# Editing a nanobody against Lactobacillus prophage DNA packaging protein NU1

The starting design was a 112-residue nanobody (VHH) that had no convincing modeled position on its target, the prophage DNA packaging protein NU1 from Lactobacillus. All structures and outcomes here were computed, and none was measured.

Target sequence: MNIVLSEEMQQELTDSLLHVVEDYLDSLQFESKEKQPFLGRKKAAEWFGVAPTTLDAWVKAGAPVAIVNGSRLYGKEPITQWLADHQITNDVSGK

Starting nanobody: EVQLVESGGGLVQAGGSLRLSCVASGITIDDDILAWYRQPPGNERDWVATIDGDSTEYADSVKGRFTVSRDNAKNTLYLQMNSLEPEDTATYYCWDEDYMIWGQGTLVTVSS

Here is the predicted structure of the unmutated complex.
Amino acid sequence: MNIVLSEEMQQELTDSLLHVVEDYLDSLQFESKEKQPFLGRKKAAEWFGVAPTTLDAWVKAGAPVAIVNGSRLYGKEPITQWLADHQITNDVSGK
Amino acid sequence: EVQLVESGGGLVQAGGSLRLSCVASGITIDDDILAWYRQPPGNERDWVATIDGDSTEYADSVKGRFTVSRDNAKNTLYLQMNSLEPEDTATYYCWDEDYMIWGQGTLVTVSS
């Protein structure tokens, strides 16, 4: 007894496989963009929601920046941690 | 959408001149560090020139022949290439360091 897929079943299998491949490729592209751990100066400023000059002031105040061959790379996680370390957590009125 | 688009490439005879343009959209480039790179066929991408404010720097192989400039009003980076040699044949790319983005490239072919 031989089992042969109909043309309709072959078409449906092909379409389903292409759909899965397309979805997977799309997810890889999306994850790659969201997982960039280091950004250029203006892209980092956008990511943190501040002006580039504010980001410059953070670096002068001690925020980490990587310098490789003269290029400045701004790490999402290291700068986030630096910001967390600069929280004011008491309820005394001040700034 | 943020992108850099190069234009002005083409076929030119040795000794000729071309001006490349790189137009930015979706961003402003007015205080960015900008550069030109080139990739000869079958080779790695090589640095050509950088502009940072009023400061310009050039690779030794292009000094005196190439001039990098920018026009912030047009949001455009330029490369004026004079006295072209066959060794200048490459795909030329613009680079914005502040956004860390490349253009798509424009092909320059210099025939002897």
């Amino acid at each position: 007894m031989n089992i042969v897929l109909s043309e309709e079943m072959q078409q449906e299998l092909t379409d389903s496989l292409l759909h899965v491949v397309e979805d997977y490729l799309d997810s890889l592209q999306f994850e790659s963009k969201e997982k960039q751990p280091f950004l250029g100066r203006k892209k980092a400023a956008e990511w943190f929601g501040v002006a580039p000059t504010t980001l410059d002031a953070w670096v002068k105040a001690g925020a980490p920046v990587a310098i490789v061959n003269g290029s400045r790379l701004y790490g999402k996680e290291p700068i986030t941690q630096w910001l967390a370390d600069h929280q004011i957590t008491n309820d005394v009125s001040g700034k | 959408e943020v992108q850099l688009v190069e234009s002005g490439g083409g076929l030119v005879q040795a000794g000729g001149s071309l001006r490349l343009s790189c137009v930015a959209s979706g961003i402003t480039i007015d205080d960015d560090i900008l550069a030109w790179y080139r990739q000869p066929p079958g080779n790695e991408r090589d640095w050509v020139a950088t502009i940072d404010g009023d400061s310009t720097e050039y690779a030794d192989s292009v000094k005196g022949r190439f001039t990098v400039s920018r026009d912030n009003a047009k949001n455009t980076l330029y490369l004026q290439m004079n006295s072209l040699e066959p060794e200048d044949t490459a795909t030329y790319y613009c680079w914005d360091e502040d956004y860390m983005i490349w253009g798509q490239g424009t092909l320059v072919t210099v025939s002897s």

Numbering is sequential along each chain, without an antibody scheme. Each round edited the incumbent, the best design up to that point, and was compared with it.

## Round 1. Glu97Asp

When Glu97Asp was modeled, the complex was greatly stabilized, and this design became the incumbent. The nanobody now adopted a defined pose, with Asp97 in CDR3 resting against target strand residue Ser71 and hydrogen bonding to it. Aspartate keeps glutamate's charge on a shorter side chain, which may have fitted more easily beside the strand.

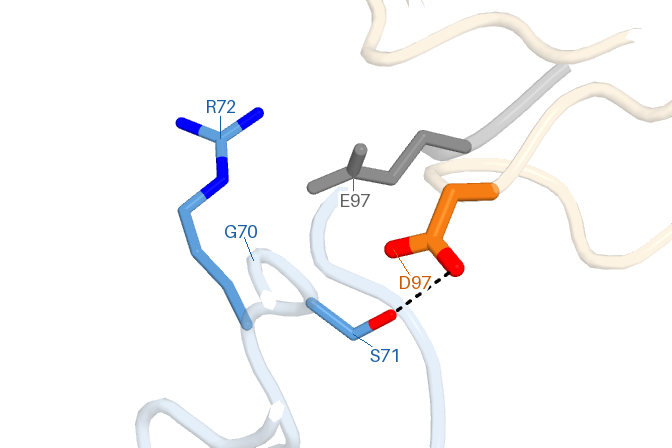
Glu97Asp near target Gly70, Ser71 and Arg72, with the old side chain gray, the new one orange and target residues blue. Dashes in these pictures mark polar contacts in a single prediction; the text goes by what most predictions agree on, which may be fewer bonds.

## Round 2. Asp32Tyr + Asp97Lys

Asp32Tyr + Asp97Lys probably caused a large loss in predicted affinity. Asp32 in CDR1 had formed a salt bridge with target Lys42, and Asp97 had bonded to Ser71. The variant had no reliable pose. Removing two acids and adding a lysine plausibly suited this basic surface poorly, although neither edit was tested alone.

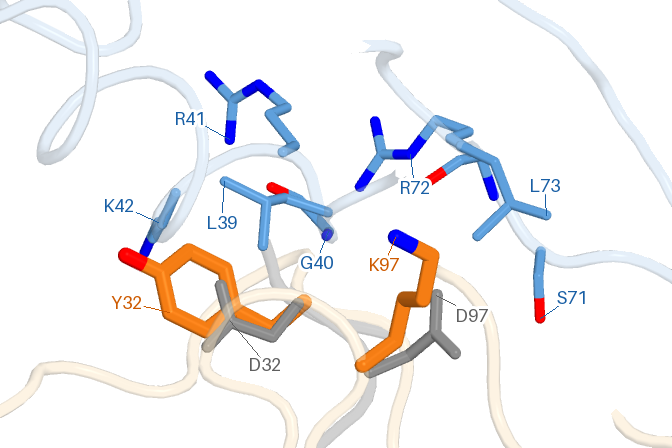
Asp32Tyr + Asp97Lys overlaid on the earlier pose, near target Arg41, Lys42, Ser71 and Arg72.

## Round 3. Tyr99Leu

With Tyr99Leu, engagement of the target was expected to be severely impaired. Tyr99 in CDR3 had lain against target Lys42, and with leucine the model lost its defined pose. A flat aromatic ring may cover lysine's long hydrocarbon stem better than a smaller, branched side chain.

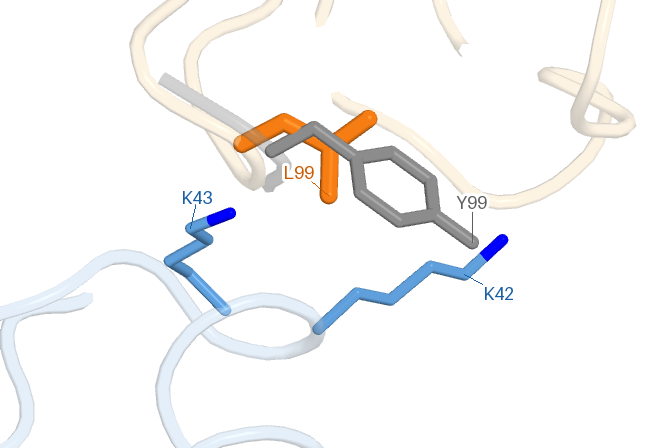
Tyr99Leu overlaid on the earlier pose, near target Lys42 and Lys43.

## Round 4. Asp31Trp + Asp98Gln

Computationally, the binder carrying Asp31Trp + Asp98Gln bound far less favorably than the incumbent. Asp31 in CDR1 had formed salt bridges with target Arg41 and Lys42. Asp98 in CDR3 had paired with Arg41 and Arg72, packed against Lys42, and made backbone-to-backbone hydrogen bonds with Lys42 and Lys43. Both replacements were neutral, and the lost charge pairing may explain why no clear pose remained.

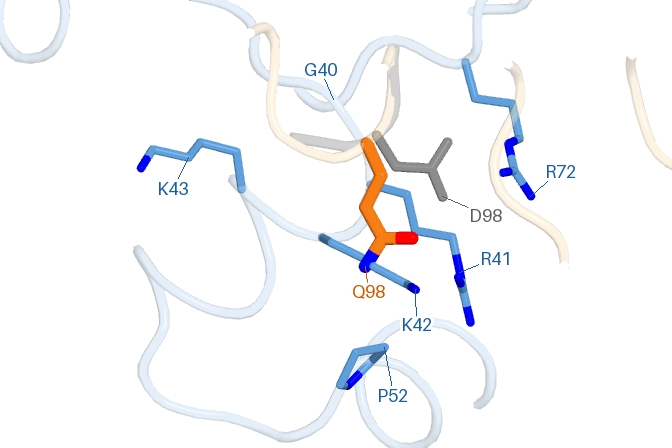
Asp98Gln overlaid on the earlier pose, near target Arg41, Lys42, Lys43 and Arg72.

## Round 5. Asp52Ser

Modeling Asp52Ser left the stability of the complex essentially unaffected, and the incumbent stayed. Neither side chain at this CDR2 position touched the target consistently, so this acid apparently contributed little.

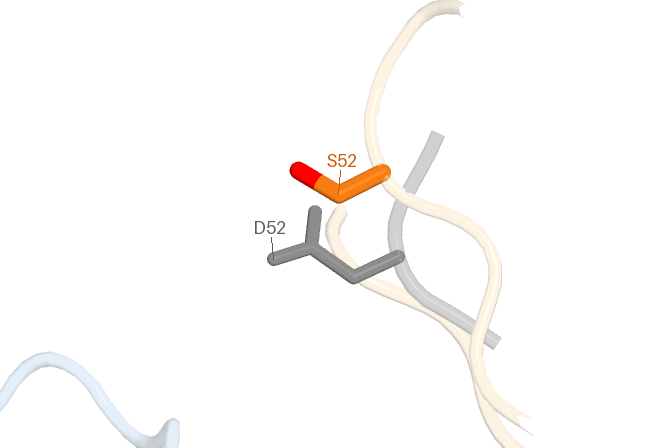
Asp52Ser, with no target residue close enough to be drawn.

## Round 6. Glu57Leu

Glu57Leu probably made no real difference to predicted affinity and was not kept. Glu57 in CDR2 had no lasting target contact, and leucine only grazed target loop residues Asn69 and Gly70, seemingly too lightly to matter.

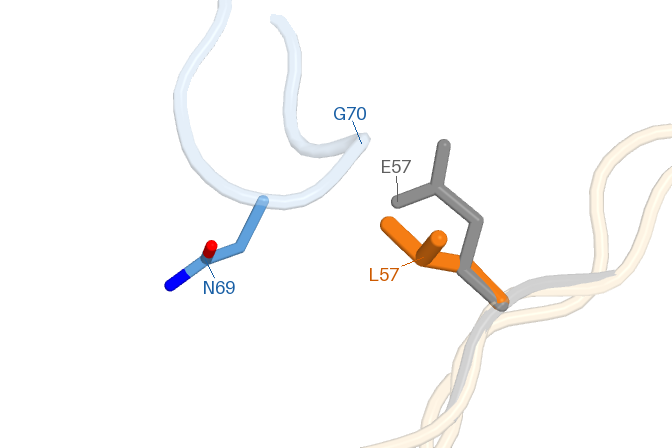
Glu57Leu near target Asn69 and Gly70, with the old binder overlaid on the new pose.

## Round 7. Asp98Gln

With Asp98Gln alone, engagement was predicted to be severely impaired, and the pose became uncertain. Glutamine can hydrogen bond but cannot replace the salt bridges to target Arg41 and Arg72, and its extra length may have disturbed the backbone bonds. This edit was thus sufficient for a loss like that of round 4, leaving the effect of Asp31Trp unknown.

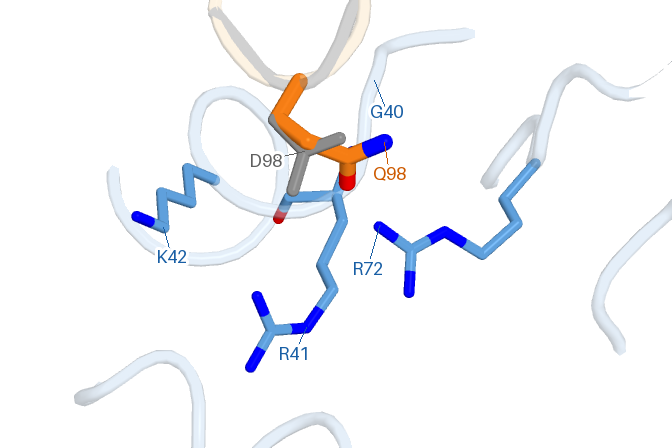
Asp98Gln overlaid on the earlier pose, near target Gly40, Arg41, Lys42 and Arg72.

## Round 8. Thr28Gln

In the calculations, the Thr28Gln binder bound comparably to the incumbent and did not replace it. Both residues at this CDR1 position made a hydrogen bond to target Lys42 through their backbone, which probably made the side chain unimportant.

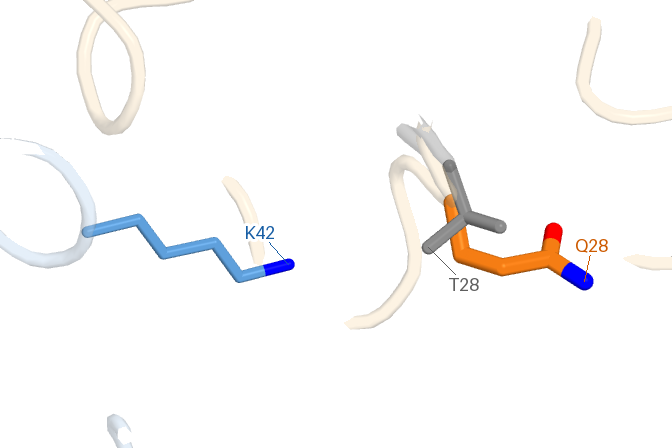
Thr28Gln near target Lys42.

## Round 9. Asp32Phe + Asp98Lys

When Asp32Phe + Asp98Lys was modeled, the complex was greatly destabilized and had no settled arrangement. Phenylalanine could not reproduce the salt bridge from Asp32 to target Lys42, while lysine put a positive charge where Asp98 had paired with two target arginines. Either edit could have been responsible.

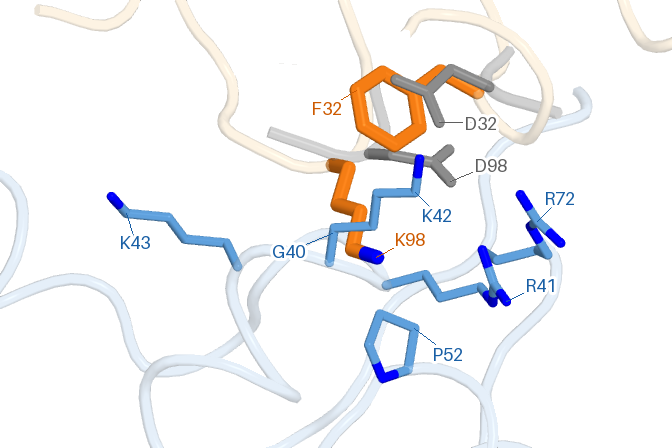
Asp32Phe + Asp98Lys overlaid on the earlier pose, near target Arg41, Lys42, Lys43 and Arg72.

## Round 10. Asp97Ala + Asp98Thr

For Asp97Ala + Asp98Thr, the prediction pointed to a steep fall in affinity, with no dependable pose. Alanine removed the group that had bonded to target Ser71, and threonine removed the charge facing Arg41 and Arg72. Given round 7, the latter might have been enough, so the result said little about alanine.

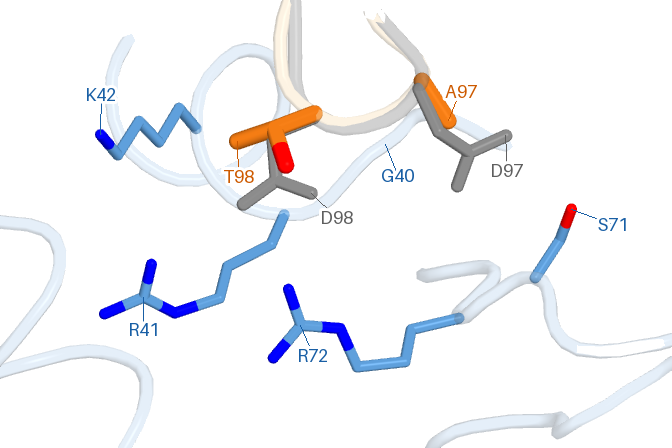
Asp97Ala + Asp98Thr overlaid on the earlier pose, near target Arg41, Lys42, Ser71 and Arg72.

## Round 11. Asp54Ser + Asp97Glu

With Asp54Ser + Asp97Glu, engagement was expected to be impaired, and the variant was dropped. Position 54 in CDR2 made no persistent contact before or after. Glu97 still touched target Ser71, but its hydrogen bond went to the Arg72 backbone instead, consistent with a longer side chain fitting less well. The contacts did not explain why this variant held a pose when the starting design, also with Glu97, had not.

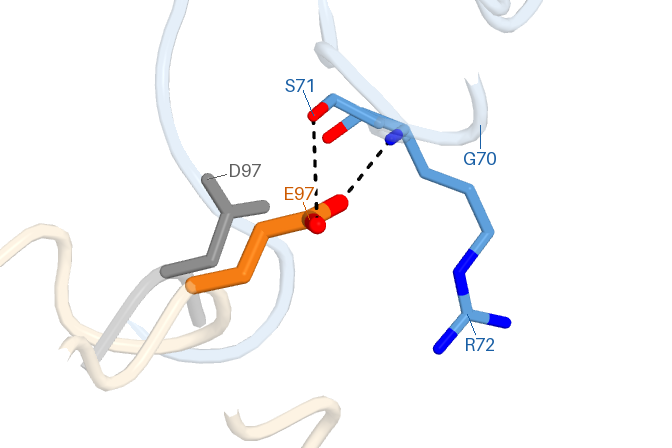
Asp97Glu near target Gly70, Ser71 and Arg72.

## Round 12. Thr28Asp + Asp97Gly

Computationally, the binder carrying Thr28Asp + Asp97Gly bound more favorably than the incumbent and replaced it. Both positions lost their hydrogen bonds: Asp28 only brushed target Lys42, and Gly97 scarcely reached Gly40 and Arg41. New contacts arose elsewhere. Nanobody framework residue Trp47 packed against target Asn69, while Thr50 in CDR2 bonded to the Asn69 backbone and rested on Gly70.

Glycine may have let the nanobody settle against this loop, or Asp28 may have added attraction to the basic surface; their effects were not separated. The bond to Ser71 was evidently dispensable.

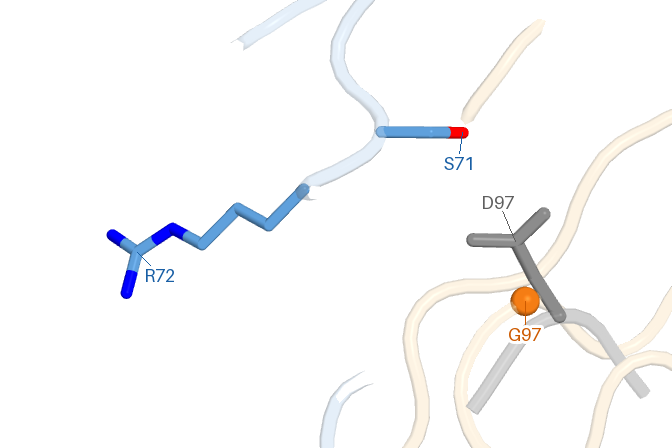
Asp97Gly near target Ser71 and Arg72.

## Round 13. Asp32Gly

Modeling Asp32Gly greatly destabilized the complex, leaving the pose unresolved. Glycine removed both the packing against target Lys42 and the salt bridge to it. Together with the aromatic replacements in rounds 2 and 9, this single edit suggested that position 32 needed its acid.

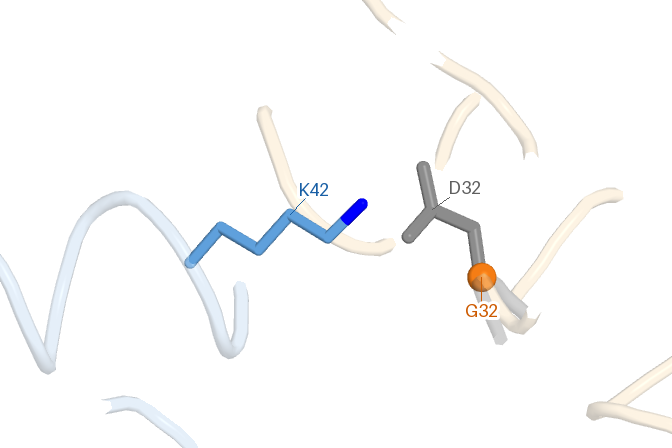
Asp32Gly near target Lys42.

## Round 14. Asp98Phe

Asp98Phe probably brought a large drop in predicted affinity, and no credible pose was found. In this incumbent, Asp98 packed against target Arg41 and Lys42, formed a salt bridge with Arg41, and kept its backbone bonds to Lys42 and Lys43. A bulky, uncharged ring was presumably ill suited to this close polar fit at a target helix.

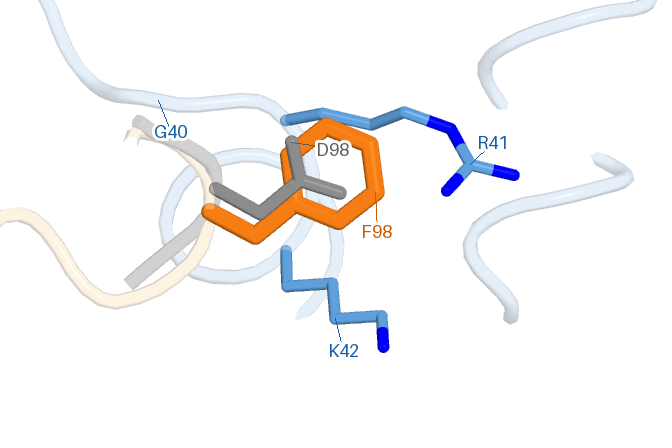
Asp98Phe overlaid on the earlier pose, near target Gly40, Arg41 and Lys42.

## Round 15. Ile33Pro

With Ile33Pro, engagement was predicted to be severely impaired. Ile33 in CDR1 had packed against target Arg72, whereas the variant could not be placed with confidence. Proline may have lost that packing or, by constraining the backbone, displaced the neighboring nanobody residues Asp31 and Asp32.

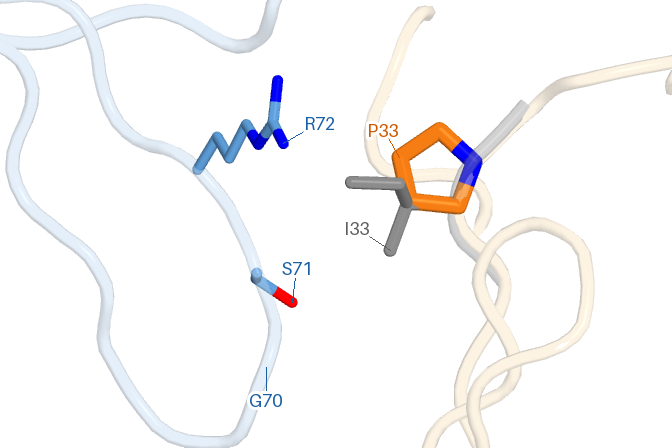
Ile33Pro overlaid on the earlier pose, near target Gly70, Ser71 and Arg72.

## Round 16. Thr50Ala + Asp98Tyr

In the calculations, the Thr50Ala + Asp98Tyr binder bound far less favorably than the incumbent and lacked a defined pose. Alanine had no hydroxyl to offer the target Asn69 backbone, and tyrosine could not form a salt bridge with Arg41. Because phenylalanine alone at position 98 had fared similarly, the importance of Thr50 remained open.

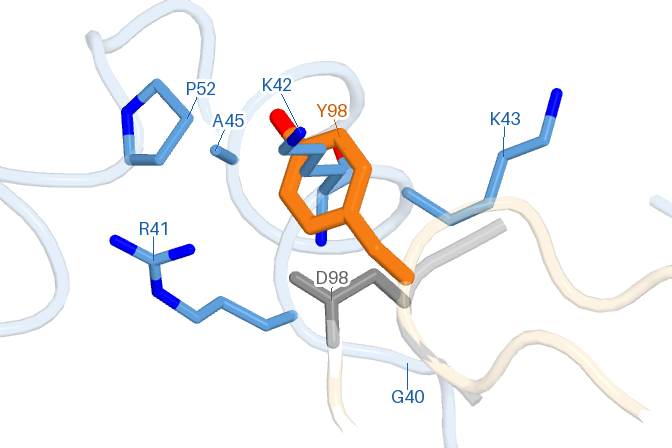
Asp98Tyr overlaid on the earlier pose, near target Arg41, Lys42 and Lys43.

## Round 17. Glu57Leu

When Glu57Leu was modeled on this incumbent, the complex was stabilized, and the edit was kept. Glu57 had hydrogen bonded to the target Gly70 backbone, and leucine instead packed against Asn69. The same edit had been neutral in round 6, before Trp47 and Thr50 engaged this loop. The altered fit may have brought leucine close enough for its packing to outweigh the lost bond.

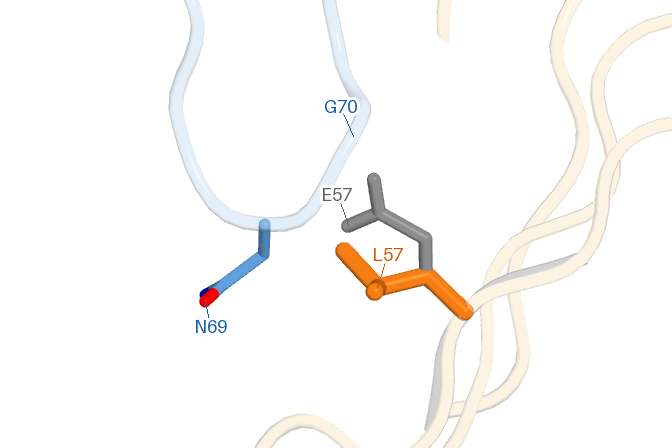
Glu57Leu near target Asn69 and Gly70.

## The final design and what the target favors

The best design overall came from round 17 and differed from the start by Thr28Asp + Glu57Leu + Glu97Gly. It was predicted to bind far better than the start, although confidence in its interface was only moderate.

Final nanobody: EVQLVESGGGLVQAGGSLRLSCVASGIDIDDDILAWYRQPPGNERDWVATIDGDSTLYADSVKGRFTVSRDNAKNTLYLQMNSLEPEDTATYYCWDGDYMIWGQGTLVTVSS

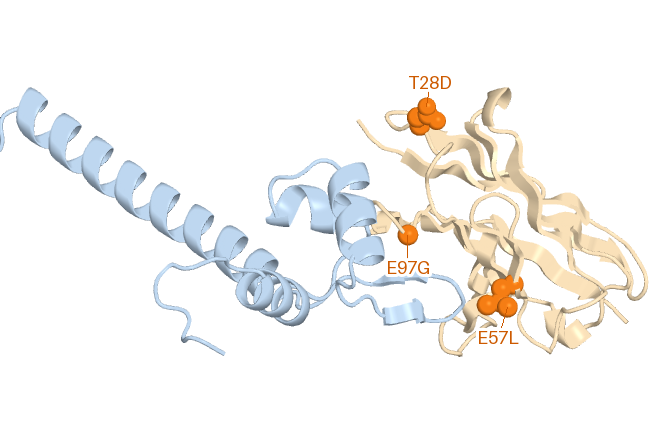
The final complex, with the target pale blue, the binder pale orange and side chains that differ from the start as orange spheres.

The predictions favored acids facing the target's basic helix: Asp31 and Asp98 paired with Arg41, and Asp32 with Lys42. Single edits supported Asp32 and Asp98, the latter also bonding through its backbone to Lys42 and Lys43, while Asp31 was never tested alone. Around these charges, the models favored aromatic Tyr99 against target Lys42 and hydrophobic Ile33 against Arg72. Nanobody Met100, never edited, covered target Leu39 and Gly40.

At the target's Asn69 and Gly70 loop, the favored arrangement combined packing by Trp47 and Leu57 with a hydrogen bond from Thr50. Position 97 appeared to suit a small residue, whereas the tested edits at 52 and, singly, at 28 mattered little. The predictions argued against neutral or basic replacements at 32 and 98, leucine in place of the ring at 99, long side chains at 97, and proline at 33.